# Shaping an antibody Fv against a YbaB/EbfC protein

How can one binder satisfy charged loops, exposed strands and a partly nonpolar helix at once? This site on a YbaB/EbfC DNA-binding family protein from Allokutzneria posed that problem, setting lysine and arginine near aromatic rings and backbone groups available for hydrogen bonding. All structures here were modeled, and every binding outcome is a prediction from those models rather than a measurement.

Target sequence: MFEARIVEFEQLKRDIDEKLEQVQFMTAALASERFQAWSQKRNVQAVVNGNGELLDIIVAKGALRSAHPHLLGPEVVEAVSAARGLAGAENRRRLRNIVPTMVPDDEER

Starting Fv: VH: EVQLVESGGGLVQPGGSLRLSCAASGYTFSDNFINWVRQAPGKGLEWVGWIDTDDGSPTYAADFKRRFTFSLDTSKSTAYLQMNSLRAEDTAVYYCAKEENSDGNGLKTMGVWGQGTLVTVSS VL: DIQMTQSPSSLSASVGDRVTITCSASQDISKQLNWYQQKPGKAPKVLIYFASRLQSGVPSRFSGSGSGTDFTLTISSLQPEDFATYYCQQMHTPEFTFGQGTKVEIK

Here is the predicted structure of the unmutated complex.
């Protein structure tokens, strides 16, 4: 019957709209959150928000006294990548709770 | 299979010196930081510092910078804590702990601990 | 150095009780806080990392929450084996610090 199909359509639309609203709320909330990681050598810390935007780079005081300050560049890349990894994992975890069939497992990352 | 074993604790007089050992096995020694943590009898955990086992770079808690020194013997997969100018308040069980990545994003914990070695500073 | 203050310093509770322990940092440490359990005569063991993530092999009755300066460890239904001292620890700065500990006693 056409009426039964219309009801199914309206329910699907409501379900999709609800999920979209939850994802939008999640993205806005993540923008205000902070994720931080040190480089492996702990000379550089990077701070990003939950959407991976770089907010700050912090260089440890002892690292500025190093004989090789030019080697801090690779540590910056490492720290930023690590901080973005943390933010990405949290983003995927929250998204999985909203739309489980659209998000790969964290082990695959 | 991953194991840390502290040794070198004992009784020492105030003003004395003592060197503790932390022998590591079951993993690649240069891949993880070693932390030293102490616990006075009946008290809480106190972080002493860590050493990067790749290049020997140390970081100390402020209270220990002048009296304690970390070093390594990479051929023996062993970290050392040299304690100088010991005081009665340095009486504690001293632990070494290996840092571990708790997941693939590099989140660190002190995941493996030794059994501890007792240092008693008394006249 | 970042100061970590735990509350309470000790508590007594019955089996089945919900137990809550708090940890306050002297500055923003984001979520870079771990919780450890130490039983008498033993080395500490990791329970929670990154404020809220359960370490593998830890019972699901343990949970953590918080971000910034205020953090909570919760045991939803206290068991006899949970008699221990609990420590928070920050790893936000290279100079790590522990809270002073919370001793949990079972009646």
């Amino acid at each position: 019957m056409f009426e039964a199909r219309i009801v199914e359509f309206e329910q699907l639309k409501r379900d999709i709209d609800e999920k979209l609203e939850q994802v939008q709320f999640m993205t806005a909330a993540l923008a205000s959150e902070r994720f931080q990681a040190w480089s492996q050598k702990r000379n550089v810390q990077a701070v990003v928000n939950g959407n991976g935007e770089l907010l700050d780079i912090i260089v440890a005081k002892g690292a500025l006294r190093s004989a090789h300050p030019h080697l801090l560049g690779p540590e910056v890349v490492e720290a930023v990548s690590a901080a973005r990894g943390l933010a990405g994992a949290e983003n995927r975890r929250r998204l999985r709770n909203i739309v489980p069939t659209m998000v790969p497992d964290d082990e695959e990352r | 299979e991953v194991q840390l074993v502290e040794s070198g604790g004992g009784l020492v007089q105030p003003g004395g010196s003592l060197r503790l050992s932390c022998a590591a096995s079951g993993y690649t020694f240069s891949d993880n930081f070693i932390n030293w943590v102490r616990q006075a009898p009946g008290k809480g955990l106190e972080w002493v510092g860590w050493i990067d086992t790749d290049d020997g770079s140390p970081t100390y808690a402020a209270d220990f910078k002048r009296r304690f020194t970390f070093s390594l013997d990479t051929s023996k997969s062993t970290a050392y804590l040299q304690m100088n100018s010991l005081r009665a308040e340095d009486t504690a069980v001293y632990y070494c702990a290996k840092e571990e990545n708790s997941d693939g994003n590099g989140l660190k914990t002190m995941g493996v601990w030794g059994q501890g070695t007792l240092v008693t500073v008394s006249s | 150095d970042i100061q970590m203050t735990q509350s309470p310093s000790s508590l007594s509770a019955s089996v089945g009780d919900r137990v809550t322990i708090t940890c306050s940092a002297s500055q923003d440490i984001s979520k870079q806080l771990n919780w450890y359990q130490q039983k008498p005569g033993k080395a500490p063991k990791v329970l929670i990392y990154f404020a809220s993530r359960l370490q593998s092999g830890v019972p699901s009755r343990f949970s953590g929450s918080g971000s910034g300066t205020d953090f909570t460890l919760t045991i939803s239904s206290l068991q006899p084996e949970d008699f221990a001292t609990y420590y928070c620890q920050q790893m936000h700065t290279p100079e790590f610090t522990f809270g002073q500990g919370t001793k949990v006693e079972i009646k």

Numbering is sequential along each chain. Binder residues are marked VH or VL; all others belong to the target. Each variant was compared with the parent sequence, the best design up to that point.

## L to I at VH position 107, K to A at VL position 31

This pair was flagged for a predicted affinity loss. VH I107 touched L86 as leucine had, while VL A31 gave up both a salt bridge to E33 and a like-charge approach to R94. Losing the bridge or reshaping the L86 contact could have been responsible.

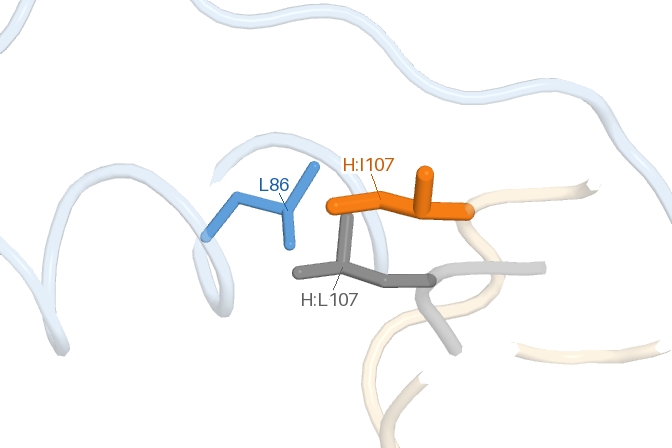
L to I at VH position 107 beside target L86, with the old side chain gray, the new one orange and the target blue. Throughout, dashed lines are the polar contacts of just the one model drawn; the text follows the consensus of the predictions, so the two can differ.

## F to R at VH position 33, R to Q at VL position 53

The variant registered a large predicted regression. VH F33 had rested against R42, and VL R53 had sat near the similarly charged R93. The new complex could not be modeled reliably, but facing R42 with another arginine may have caused repulsion.

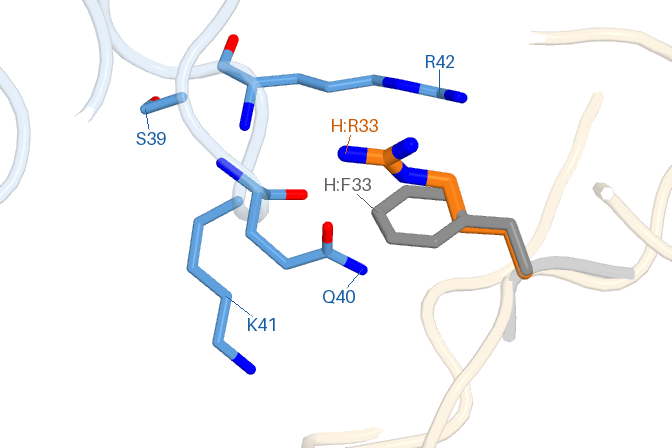
F to R at VH position 33, overlaid on the earlier pose, with target S39, Q40, K41 and R42.

## P to L at VL position 94

This mutation tightened the predicted hold on the target. In CDR-L3, proline had contacted W38, whereas leucine reached R42 as well. Its longer nonpolar side chain probably fitted better between the ring and the arginine. The variant became the parent sequence.

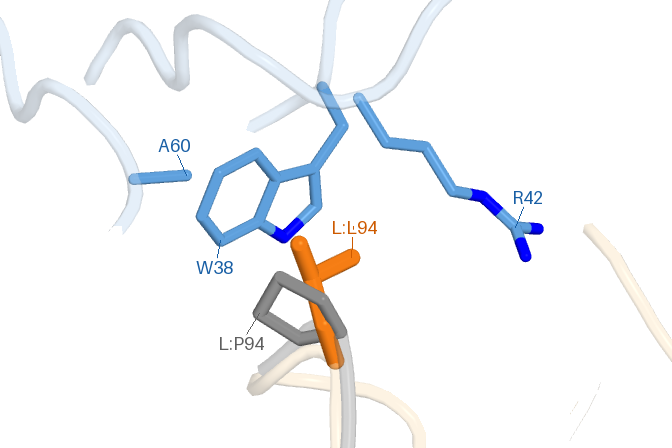
P to L at VL position 94, with target W38, R42 and A60.

## D to N at VH position 55, D to G at VH position 103

Predicted affinity stayed about level, and neither mutation was kept. The salt bridge from VH D55 to K41 faded to a glancing contact, perhaps tolerated because VH D52 and D54 still paired with that lysine. VH position 103 made no lasting contact in either form.

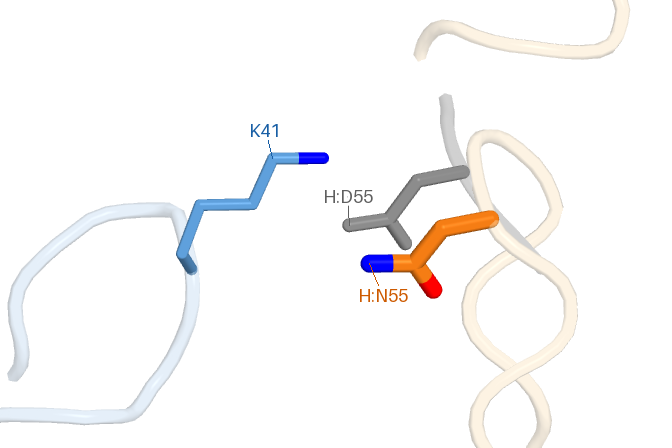
D to N at VH position 55, with target K41.

## N to K at VH position 105, L to N at VL position 94

These mutations were flagged for a large predicted affinity loss. VH N105 had grazed G85 and L86; lysine instead brought positive charge near R92. VL N94 still met W38 and R42 and added a hydrogen bond to the R42 backbone. Repulsion or burial of a polar amide may have outweighed that bond.

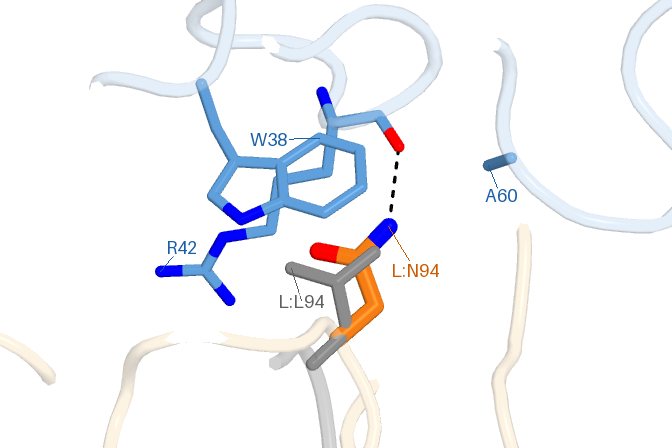
L to N at VL position 94, with target W38, R42 and A60.

## N to Y at VH position 105, Q to H at VL position 32

The variant registered a predicted improvement and became the parent sequence. VH Y105 lay against G85 and L86, which asparagine had only brushed. Glycine leaves a flat patch on a helix, plausibly suiting a ring. VL H32 preserved glutamine's hydrogen bond to the Q36 backbone, although VL H92 lost its backbone bond to Q45. The mutations came together, so neither earned sole credit.

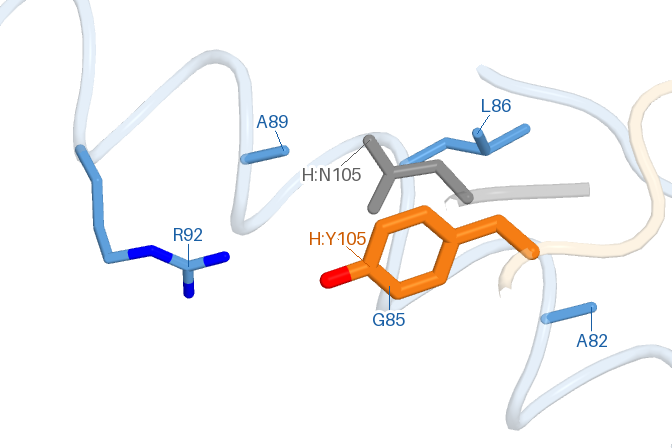
N to Y at VH position 105, with target A82, G85, L86, A89 and R92.

## N to K at VH position 101, H to S at VL position 92

This pair left the predicted hold essentially as it was and was set aside. VH K101 skimmed Q40, where asparagine had made no stable contact. VL S92 traded histidine's packing against Q36 for a hydrogen bond, kept the backbone bond to W38 and restored the one to Q45. However, VL S30 lost its bond to Q36, and VH K108 and VL R53 approached R42 and R93, respectively. Gains and costs may have canceled.

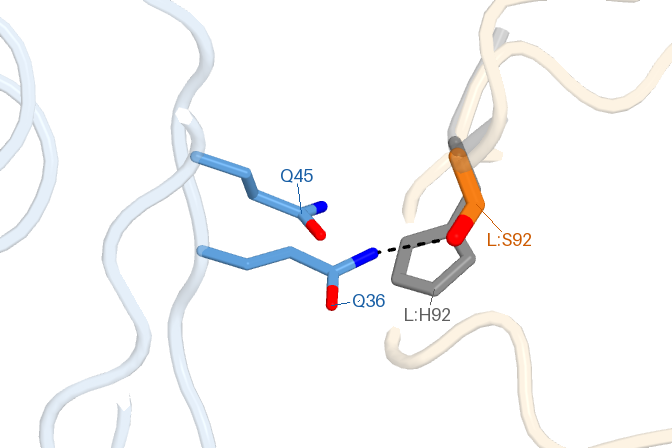
H to S at VL position 92, with target Q36 and Q45.

## K to Y at VL position 31

Predicted affinity held roughly steady, so the parent sequence remained. By now, VL K31 sat near the positive R93 and lacked its original salt bridge. Tyrosine leaned against F35 and hydrogen-bonded to E33, E90 and R94. These attractive contacts did not explain the flat outcome.

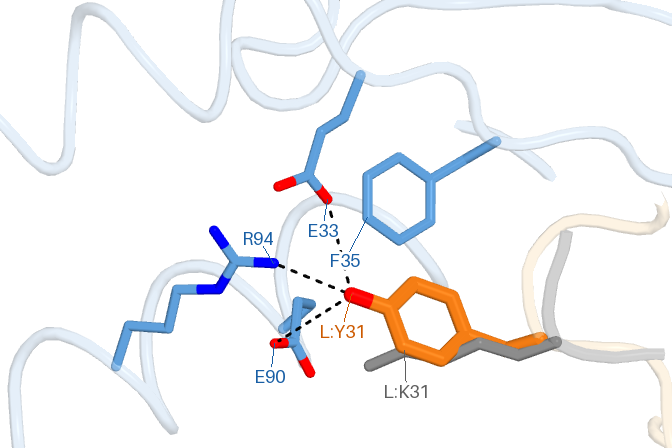
K to Y at VL position 31, with target E33, F35, E90 and R94.

## L to M at VH position 107, F to W at VL position 96

The flag here was a predicted drop in affinity. VH M107 maintained the L86 contact, and VL W96 pressed against R42, which phenylalanine had only grazed. The contacts offered no clear reason for the decline.

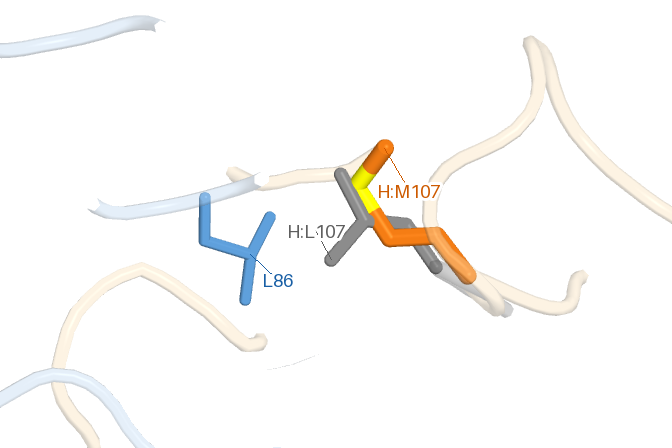
L to M at VH position 107, with target L86.

## W to Q at VH position 50, S to N at VL position 30

The variant registered a steep predicted regression. VH W50 had flanked R42, and VL S30 had hydrogen-bonded to Q36. No dependable binding arrangement emerged afterward. Aromatic rings can stabilize arginine's flat, charged tip, so losing tryptophan was a plausible but unproven cause.

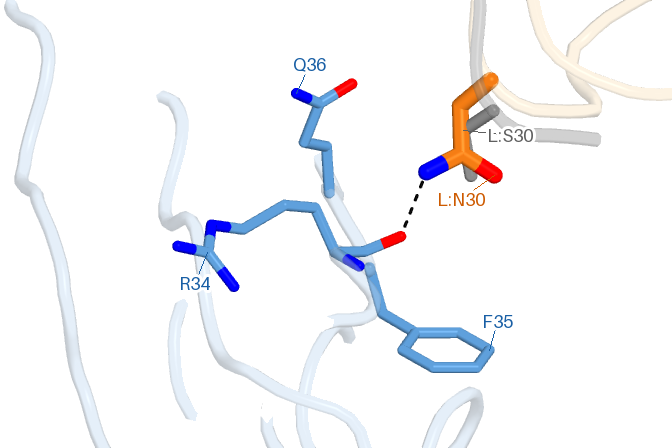
S to N at VL position 30, with target R34, F35 and Q36.

## D to G at VH position 103, K to Y at VL position 31

Together these tightened the predicted hold, and both entered the parent sequence. VL Y31 replaced the like-charge approach to R93 with packing against F35 and hydrogen bonds to E33 and R94. VH position 103 still made no persistent contact, but VH K108 gained a hydrogen bond to Q40. Since tyrosine alone had changed little, glycine apparently helped in this setting, perhaps by letting CDR-H3 adjust.

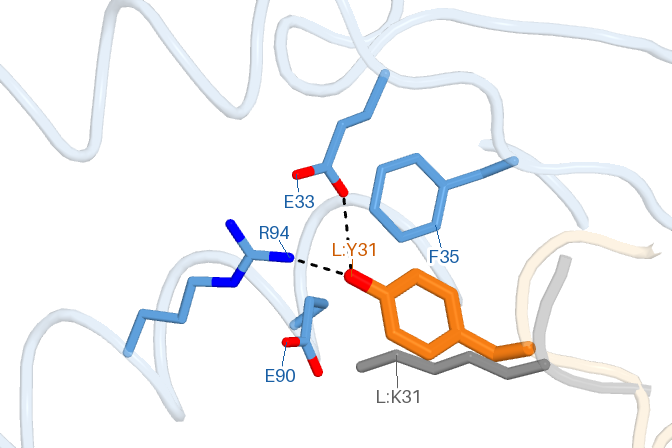
K to Y at VL position 31, with target E33, F35, E90 and R94.

## Y to K at VL position 31, L to M at VL position 94

Predicted affinity fell. VL K31 surrendered tyrosine's contacts with E33, F35 and R94 and returned to the vicinity of R93. VL M94 kept the W38 and R42 contacts and reached A60. The reversion was a plausible cause, though methionine may have contributed.

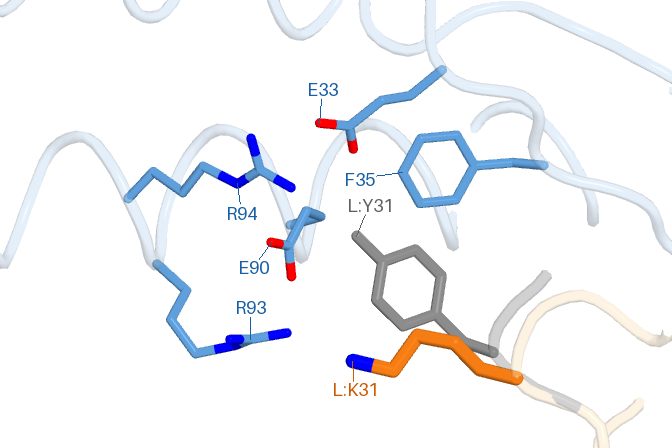
Y to K at VL position 31, with target E33, F35, E90, R93 and R94.

## R to P at VL position 53, F to N at VL position 96

This pair was flagged for weaker predicted binding. VL R53 had lightly touched A89 and E90, and VL F96 had brushed R42; neither replacement kept a lasting contact. Those light contacts may have mattered, or the mutations may have disturbed their loops.

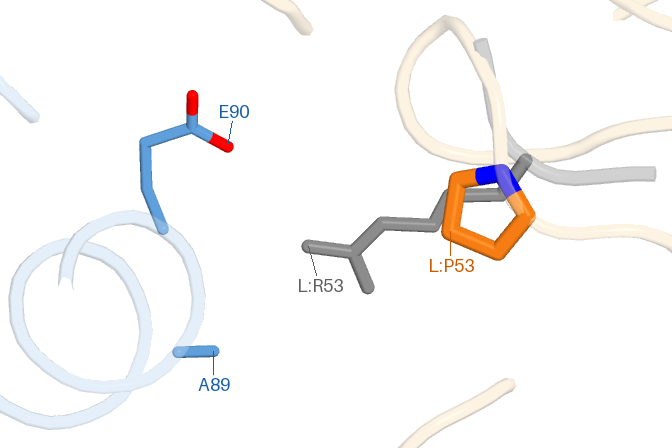
R to P at VL position 53, with target A89 and E90.

## S to R at VL position 30, R to P at VL position 53

The variant registered a predicted regression. VL R30 lay against R34 and Q36 and still hydrogen-bonded to Q36, but lost serine's bond to the R34 backbone. VL P53 again lost touch with A89 and E90. Added Q36 contacts from VL H32 and H92 evidently did not compensate. Proline's presence in both declines made it a suspect.

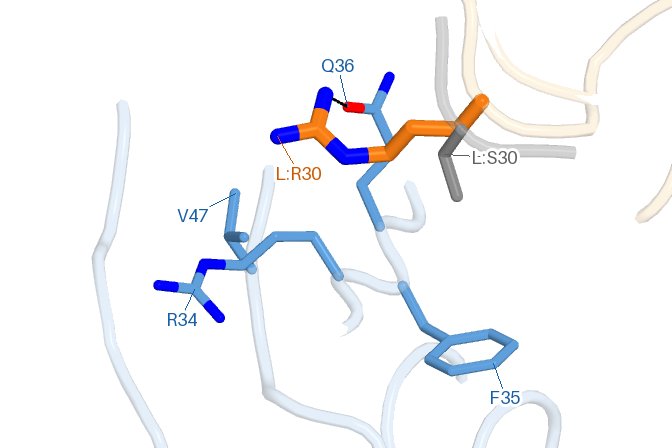
S to R at VL position 30, with target R34, F35, Q36 and V47.

## F to V at VH position 33, L to I at VL position 94

These mutations left the predicted hold far looser. VH F33 and VL L94 had both contacted R42, with leucine also meeting W38. The variant's placement was too uncertain to assign contacts. As in the earlier variant lacking VH F33, losing the ring may have been costly, though neither variant isolated it.

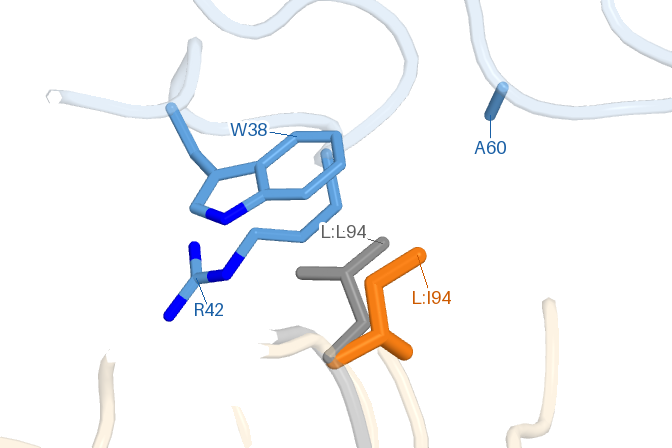
L to I at VL position 94, with target W38, R42 and A60.

## The resulting Fv

The best design carried VH G103 and Y105 with VL Y31, H32 and L94. It was predicted to bind far better than the starting Fv, and its interface was modeled with confidence.

Final Fv: VH: EVQLVESGGGLVQPGGSLRLSCAASGYTFSDNFINWVRQAPGKGLEWVGWIDTDDGSPTYAADFKRRFTFSLDTSKSTAYLQMNSLRAEDTAVYYCAKEENSGGYGLKTMGVWGQGTLVTVSS VL: DIQMTQSPSSLSASVGDRVTITCSASQDISYHLNWYQQKPGKAPKVLIYFASRLQSGVPSRFSGSGSGTDFTLTISSLQPEDFATYYCQQMHTLEFTFGQGTKVEIK

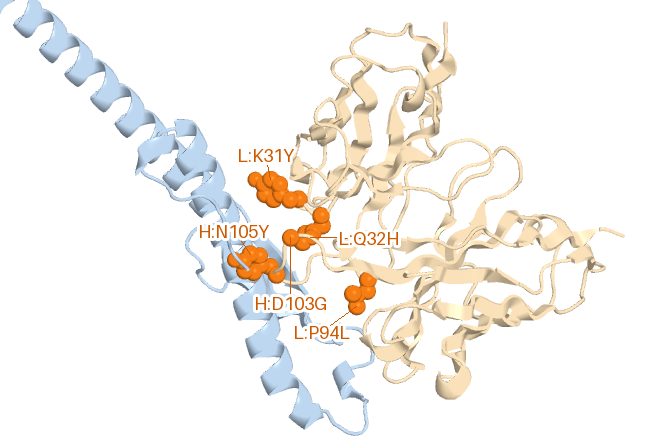
The final complex, with the target pale blue, the binder pale orange and side chains differing from the start as orange spheres.

## What the predictions favored at this site

At the basic loop, the predictions favored acidic partners for K41 from VH D52, D54 and D55, although the last appeared replaceable. R42 was best served by the rings of VH F33 and W50, the charge of VH E99, and nonpolar VL L94, which also covered W38.

Along the strand, they favored hydrogen-bonding residues at VL positions 30, 32 and 92, and tyrosine at VL position 31 against F35, combined with glycine at VH position 103. The helical patch at G85 and L86 suited aromatic or nonpolar side chains: VH Y105, VH L107 and VL F50.

Paired mutations left individual blame uncertain, but the predictions argued against removing the rings around R42, placing positive charge at VH position 33 or 105, and putting proline at VL position 53. Extra contacts alone did not guarantee stronger predicted binding.